# Mutations in an antibody Fv modeled against a Pseudomonadaceae phage-like protein

Target, a phage-like protein from Pseudomonadaceae (possibly a single domain): MTHRQTYTVLIPFPTGGGHWSTVGEELDLLDIEASALRTAGRLELTSVLAAKDTTPAKKATTKKAD

Starting antibody Fv: VH: QVQLVQSGAEVKKPGSSVKVSCKASGGTFIINLISWVRQAPGQGLEWMGWIIIRRGATNYAQKFQGRVIITADESSNTAYMELNSLKSEDTAVYYCAKKGSYRGPSGHPVYLGGLGIWGQGTMVTVSS VL: DIVLTQTPLSLPVSLGDQASISCRSSQSVVNSNGDTLLHWYLQKPGQSPKLLIYKVSNRYSGVPDRFSGSGSGTDFTLKISRVEAEDLGVYFCSQLVPGDRYTFGAGTKLELK

The predicted pose of the binder on its target:
Amino acid sequence: MTHRQTYTVLIPFPTGGGHWSTVGEELDLLDIEASALRTAGRLELTSVLAAKDTTPAKKATTKKAD
Amino acid sequence: QVQLVQSGAEVKKPGSSVKVSCKASGGTFIINLISWVRQAPGQGLEWMGWIIIRRGATNYAQKFQGRVIITADESSNTAYMELNSLKSEDTAVYYCAKKGSYRGPSGHPVYLGGLGIWGQGTMVTVSS
Amino acid sequence: DIVLTQTPLSLPVSLGDQASISCRSSQSVVNSNGDTLLHWYLQKPGQSPKLLIYKVSNRYSGVPDRFSGSGSGTDFTLKISRVEAEDLGVYFCSQLVPGDRYTFGAGTKLELK
């Protein structure tokens, strides 16, 4: 069973049809669609980036890192 | 929260170079794309280029290609903009800026597209 | 390159007036996920620009609700329902498509009559 995951754009890339991604844009992609771009460093799983962002939990936020 | 603090004003002679620093502090820096924008006295805003600090990737506006060099020091989270072969029309305030963001439901930053965080500006005067 | 044309370049008003500023793009400013990346800034005298409206119609943090943005296609408008003294300054529209390459309109100076 395939499912889409959310990827965050790290470096802009053409998306076809004359369109471009923008830095910080979130794209819902199948892993096979994202594979080459992730390997090239153009995007990364949003969940992986969120795990790396370990800002201390002294702020009142809707979500806290473990 | 994120703050951008720039180096102080500079007076330069034509033909010389200037290097302006922009230190990012506070907040999270997962995607730290820093844009440089200048404004000549009484004029509009002019984008010069950007750098992604962790990646070193850069992009320059066509007008400045070949004269601008944007670099970064990841350890100090500082971006630099160097403009070479200065002319009197390069007299301007130089800003660094980055996209605004908010935290999404999973705790990651969601970027707004617009430049929500601006440095205080660095006046560069080019005169003989 | 995408050119943004603002009108008017100067907008004299009285306090309490409604103000309307137009921005027209030379081509689409829609990114790959369908967001329209047209933004508005206010620069008060002696200050850095401040983001007011992002993605056509969304107010940035701390922006009063008298500011509203609208538009579609290539035609966009910023409205101020009741101008206050703190709203005086120069308004810029901007876009960043493709490749996060920003361009700005020439600016509209909102000033007292």

H: and L: mark the binder's heavy and light chains, and unprefixed residues belong to the target. Numbering is sequential along each chain and follows no antibody scheme. All structures and binding effects were computed, and none was tested experimentally.

The site combined target loops (L10–P12, W20–V23), a strand (G24–L27) and a helical face that included T46, L49, A50 and D53. In the starting model, CDR-H1 and CDR-H2 covered L10–P12, CDR-H1 and CDR-H3 met the helical face, and the light chain lay along W20–E25. Each step was compared with the baseline, the best design up to that point.

## Step 1: H:L33G

H:L33G was predicted to make the Fv bind worse. The CDR-H1 leucine had packed against V23, and the variant could not be placed reliably on the target. Glycine has no side chain, so the loss of this hydrophobic contact was a likely cause. The mutation was discarded.

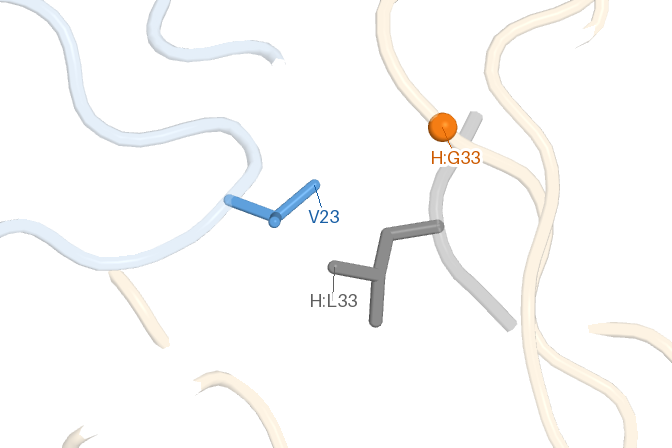
H:L33G beside V23, with the old side chain in gray, the new in orange and target residues in blue. Dashes in these pictures mark polar contacts in a single prediction; the text counts only contacts that most of the models share.

## Step 2: H:G113L

The H:G113L variant was predicted to associate about as readily as the baseline. Neither glycine nor leucine held a steady target contact at this CDR-H3 position. Elsewhere, L:N31 gained a hydrogen bond to E25 and L:N33 packed against L27, without evident benefit. The baseline stood.

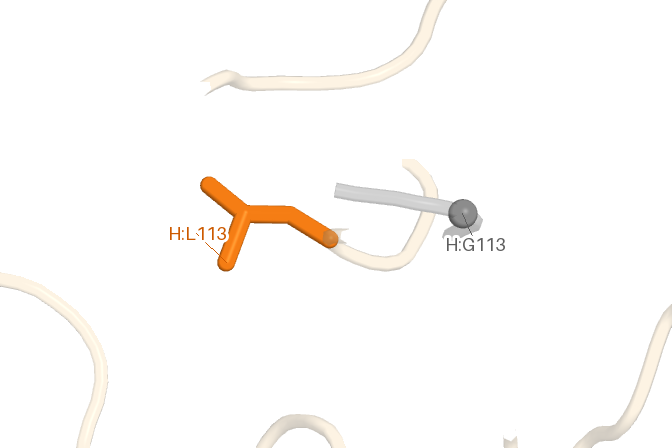
H:G113L, with no target residue near enough to draw.

## Step 3: H:K99I/H:S106G

Predicted affinity fell with H:K99I/H:S106G. In CDR-H3, H:K99 had donated a hydrogen bond to the V23 backbone, whereas H:S106 only grazed A50. The variant gave no dependable pose and was dropped. Isoleucine's side chain cannot make that bond, but the glycine may also have loosened the loop, and the two effects were not separated.

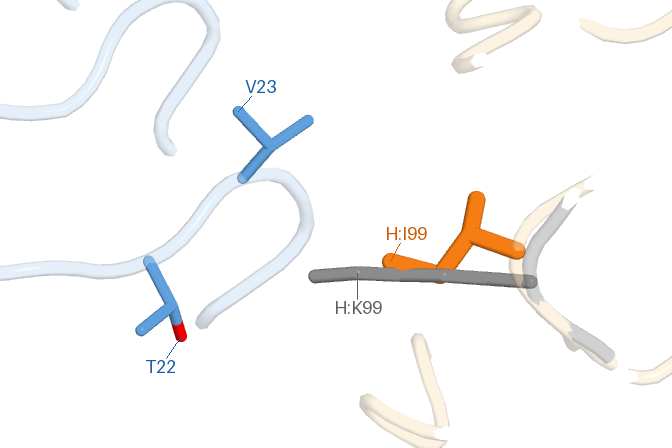
H:K99I near T22 and V23, overlaid on the baseline pose.

## Step 4: H:Y111F

The H:Y111F variant was modeled to bind about as tightly as the baseline and was not kept. The CDR-H3 tyrosine had packed against G24, a contact for which its hydroxyl may be dispensable. The variant's pose was too uncertain to confirm that phenylalanine did the same.

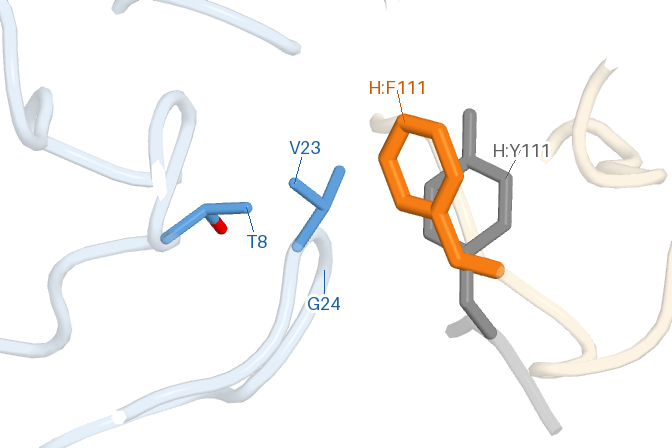
H:Y111F with T8, V23 and G24.

## Step 5: L:S32L

L:S32L gave a roughly equivalent binder in the prediction and was not adopted. The CDR-L1 serine had packed against T15, hydrogen-bonded to E25 and formed a backbone-to-backbone bond with W20. Leucine lacks the hydroxyl, but no reliable pose emerged, and the contacts left the neutral result unexplained.

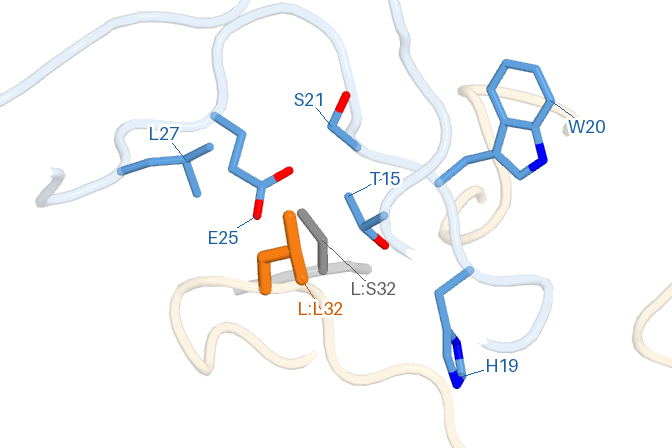
L:S32L with T15, H19, W20, S21, E25 and L27.

## Step 6: H:R55H

Computed binding stayed put with H:R55H. The CDR-H2 arginine had only brushed L10 and G41, while histidine packed against I11. The backbone bond between L:S32 and W20 disappeared, so a gain and a loss may have canceled. Arginine was retained.

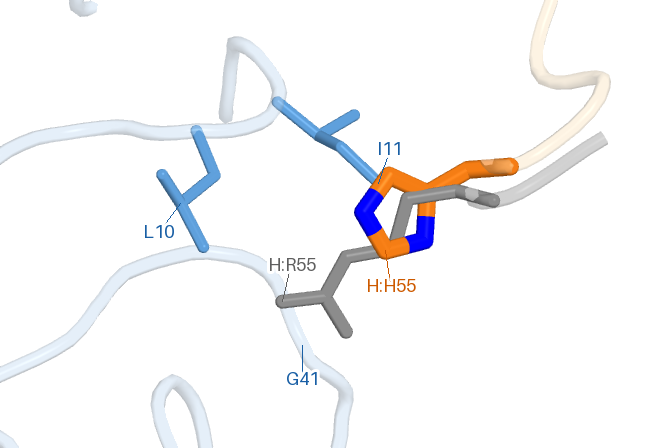
H:R55H with L10, I11 and G41.

## Step 7: L:L37Y

L:L37Y was expected to make the Fv bind worse. The CDR-L1 leucine had rested against T22, and the variant had no trustworthy pose. The larger, more rigid tyrosine may have crowded this part of the target loop. Leucine stayed.

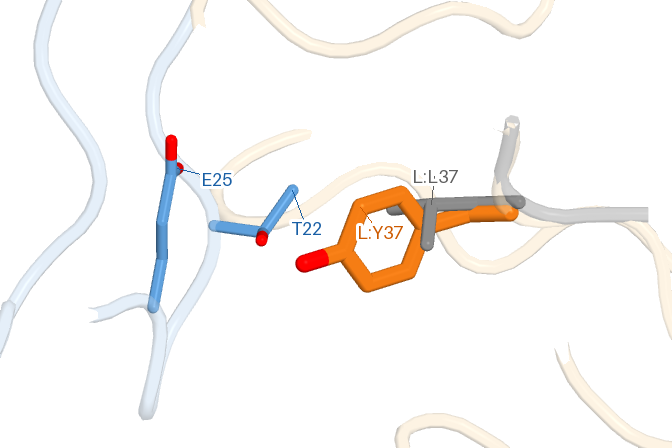
L:L37Y near T22 and E25, overlaid on the baseline pose.

## Step 8: H:S106M

Predicted association was about the same with H:S106M. Serine had made only marginal contact with A50, whereas the longer methionine packed against T46 and S47. This added packing brought no evident advantage, and the mutation was not carried forward.

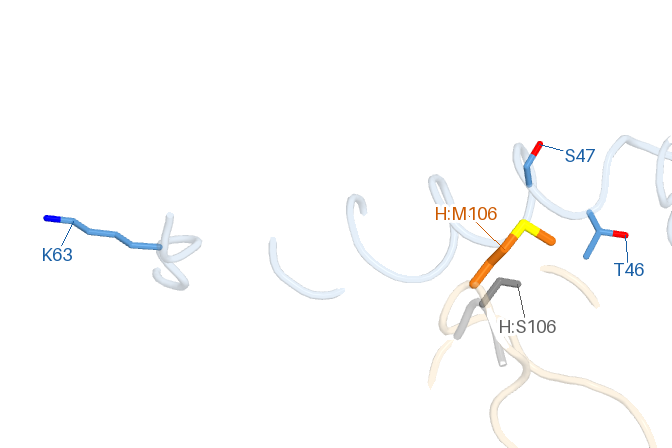
H:S106M with T46, S47 and K63.

## Step 9: H:A57E/H:G113L

Predicted affinity rose with H:A57E/H:G113L, which became the baseline. In CDR-H2, an alanine that had scarcely reached I11 gave way to a glutamate that formed a salt bridge with R42. At H:113, where glycine had no steady contact, leucine now packed against G24. The pose shifted: H:P109 packed against A50 and L:N31 bonded to E25, while H:H108 lost its contacts with E26 and A50.

Because H:G113L alone had been neutral, the new charge pair was a plausible source of the gain. H:A57E was never tried alone, however, and may have needed the leucine.

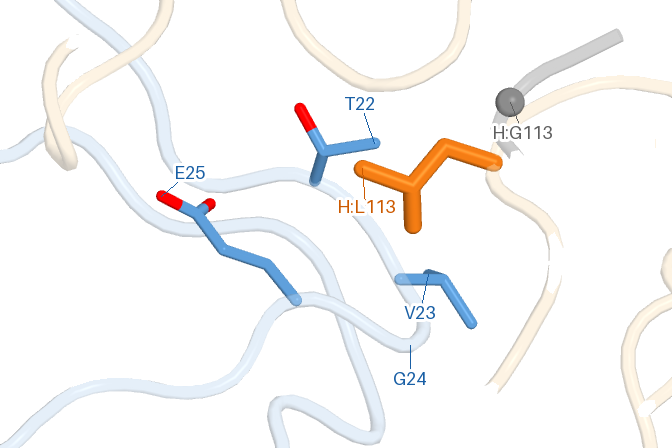
H:G113L with T22, V23, G24 and E25.

## Step 10: H:W50Y/H:R103I

The H:W50Y/H:R103I variant was predicted to bind far less tightly than the baseline and was rejected. H:W50 in CDR-H2 had packed against P12, and H:R103 in CDR-H3 had held D53 through a salt bridge and a hydrogen bond to its backbone. No credible pose was found. Tyrosine offers proline a smaller aromatic face, and isoleucine supplies neither a charge nor a side-chain donor, so either mutation or both could have been responsible.

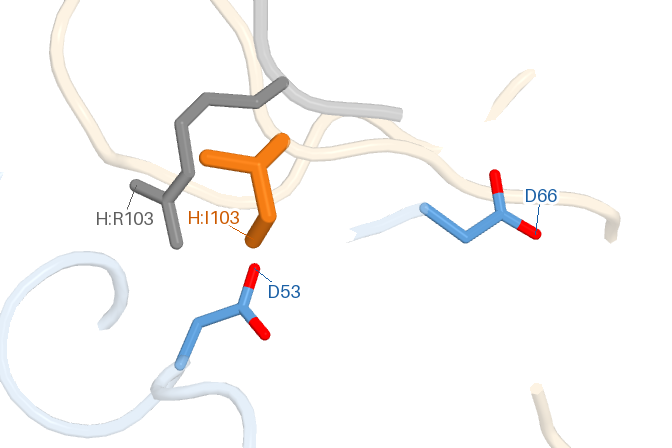
H:R103I near D53 and D66, overlaid on the baseline pose.

## Step 11: L:P98G

L:P98G made the Fv a better predicted binder and was carried forward. By this stage the CDR-L3 proline made only glancing contact with W20, as did the glycine. The differences lay in CDR-H3, where H:H108 regained its hydrogen bond to E26 and displaced H:P109 as the residue packing against A50. A more flexible CDR-L3 may have let the neighboring loops settle, although the local contacts did not explain the gain.

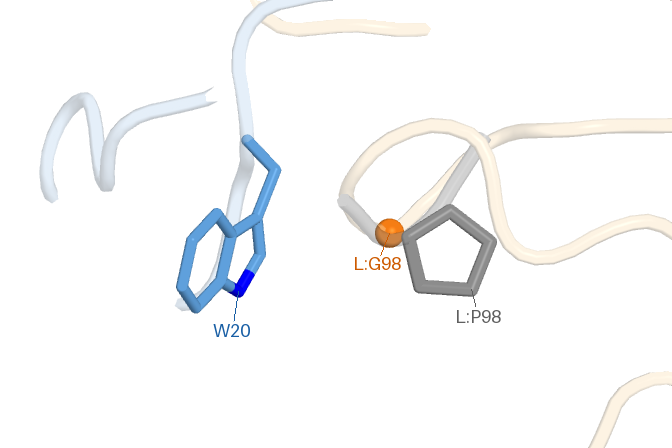
L:P98G beside W20.

## Step 12: L:D35N

Computed binding went up with L:D35N, which joined the baseline. The CDR-L1 aspartate had placed a negative charge close to E25. Asparagine, similar in shape but neutral, touched E25 only lightly and probably relieved that repulsion. L:N33 gained a hydrogen bond to E25 and lost one to the E26 backbone, and L:S32 stopped packing against T15.

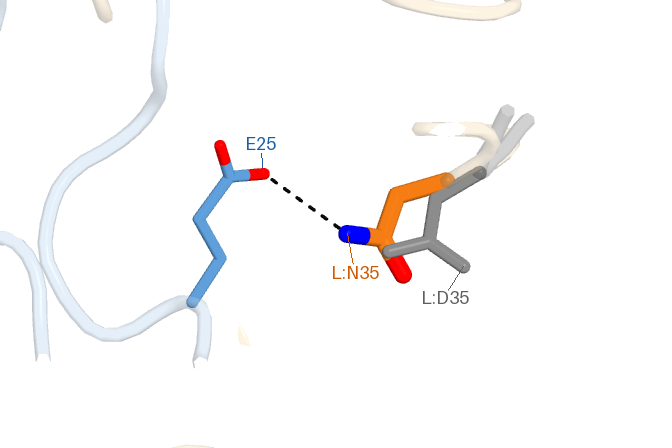
L:D35N beside E25.

## Step 13: H:L33M

H:L33M was predicted to leave binding essentially unchanged and was not kept. Methionine preserved leucine's packing against V23 and also reached P12, while H:P109 regained contact with A50. Together with the glycine result, this suggested that the position needed hydrophobic bulk but gained little from extra reach.

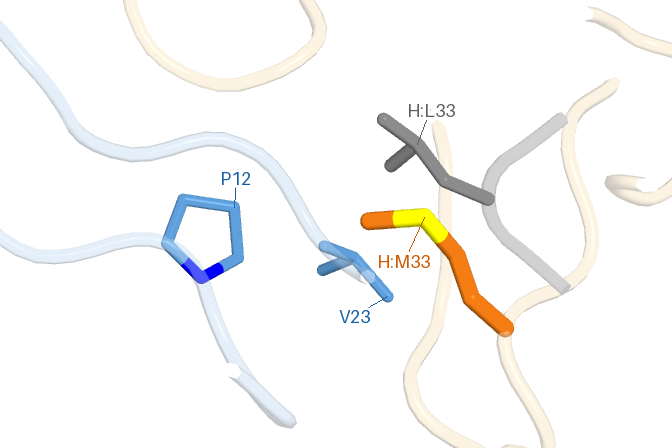
H:L33M with P12 and V23.

## Step 14: L:N35S

The L:N35S variant was predicted to associate less readily than the baseline, so asparagine remained. Serine lost the light touch on E25 and made no steady target contact. The pose shifted, and T22 lost both a hydrogen bond from H:K99 and packing from H:L113, while L:D100 left P12. New packing of H:P109 against A50 and L:L96 against T22 evidently did not compensate. Since serine is also neutral, asparagine's size or amide probably mattered in addition to its lack of charge.

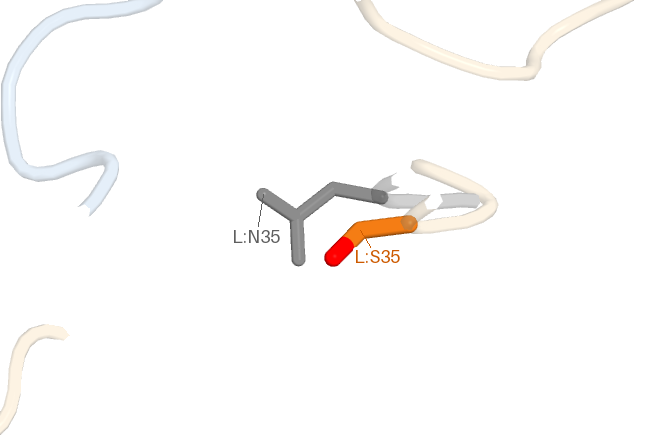
L:N35S, with the baseline binder overlaid on the new pose and no target residue near enough to draw.

## Step 15: H:G107L

Predicted affinity dropped sharply with H:G107L, which was discarded. The CDR-H3 glycine had skimmed A50, D53 and T54, and the variant could not be positioned with confidence. Leucine may have collided with the helical face or prevented a backbone turn that required glycine.

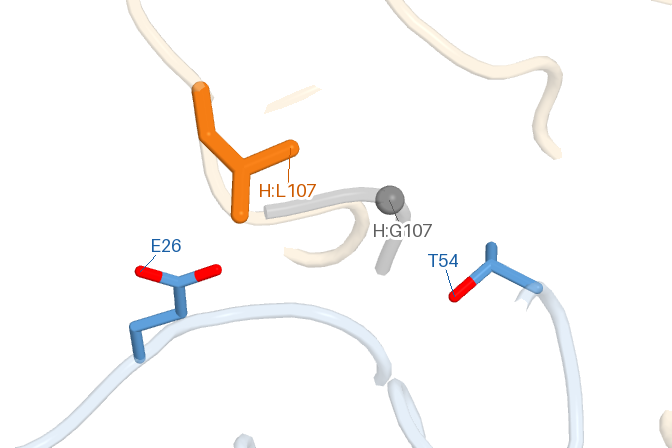
H:G107L near E26 and T54, overlaid on the baseline pose.

## The resulting design

The best design carried H:A57E/H:G113L/L:D35N/L:P98G. It was predicted to bind far better than the starting Fv, with moderate confidence in the modeled interface.

Final sequence: VH: QVQLVQSGAEVKKPGSSVKVSCKASGGTFIINLISWVRQAPGQGLEWMGWIIIRRGETNYAQKFQGRVIITADESSNTAYMELNSLKSEDTAVYYCAKKGSYRGPSGHPVYLLGLGIWGQGTMVTVSS VL: DIVLTQTPLSLPVSLGDQASISCRSSQSVVNSNGNTLLHWYLQKPGQSPKLLIYKVSNRYSGVPDRFSGSGSGTDFTLKISRVEAEDLGVYFCSQLVGGDRYTFGAGTKLELK

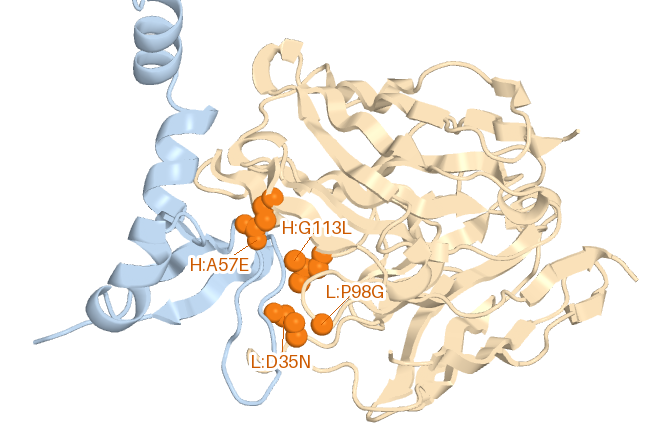
The final complex, with the target in pale blue, the binder in pale orange and side chains that differ from the start as orange spheres.

## What the predictions favored against this target

The predictions favored hydrophobic cover over L10–P12 and T22–G24. Leucine or methionine at H:33 suited V23, and leucine at L:37 suited T22. In the final model, H:W50 met P12 and H:L113 lay along T22–E25, while H:K99 and L:D100 hydrogen-bonded to T22 and the V23 backbone.

Around this center, the favored design paired opposite charges, H:E57 with R42 and H:R103 with D53, although neither pair was tested in isolation. It met the acidic E25 and E26 with hydrogen bonds from L:N31, L:N33 and H:H108. Asparagine was preferred at L:35, and glycine at L:98 and H:107.

The predictions argued against aspartate or serine at L:35, glycine at H:33, tyrosine at L:37 and leucine at H:107. Both double mutants that replaced a basic CDR-H3 residue with isoleucine also fared worse. Extra packing from H:33, H:55 or H:106 brought no predicted gain on its own.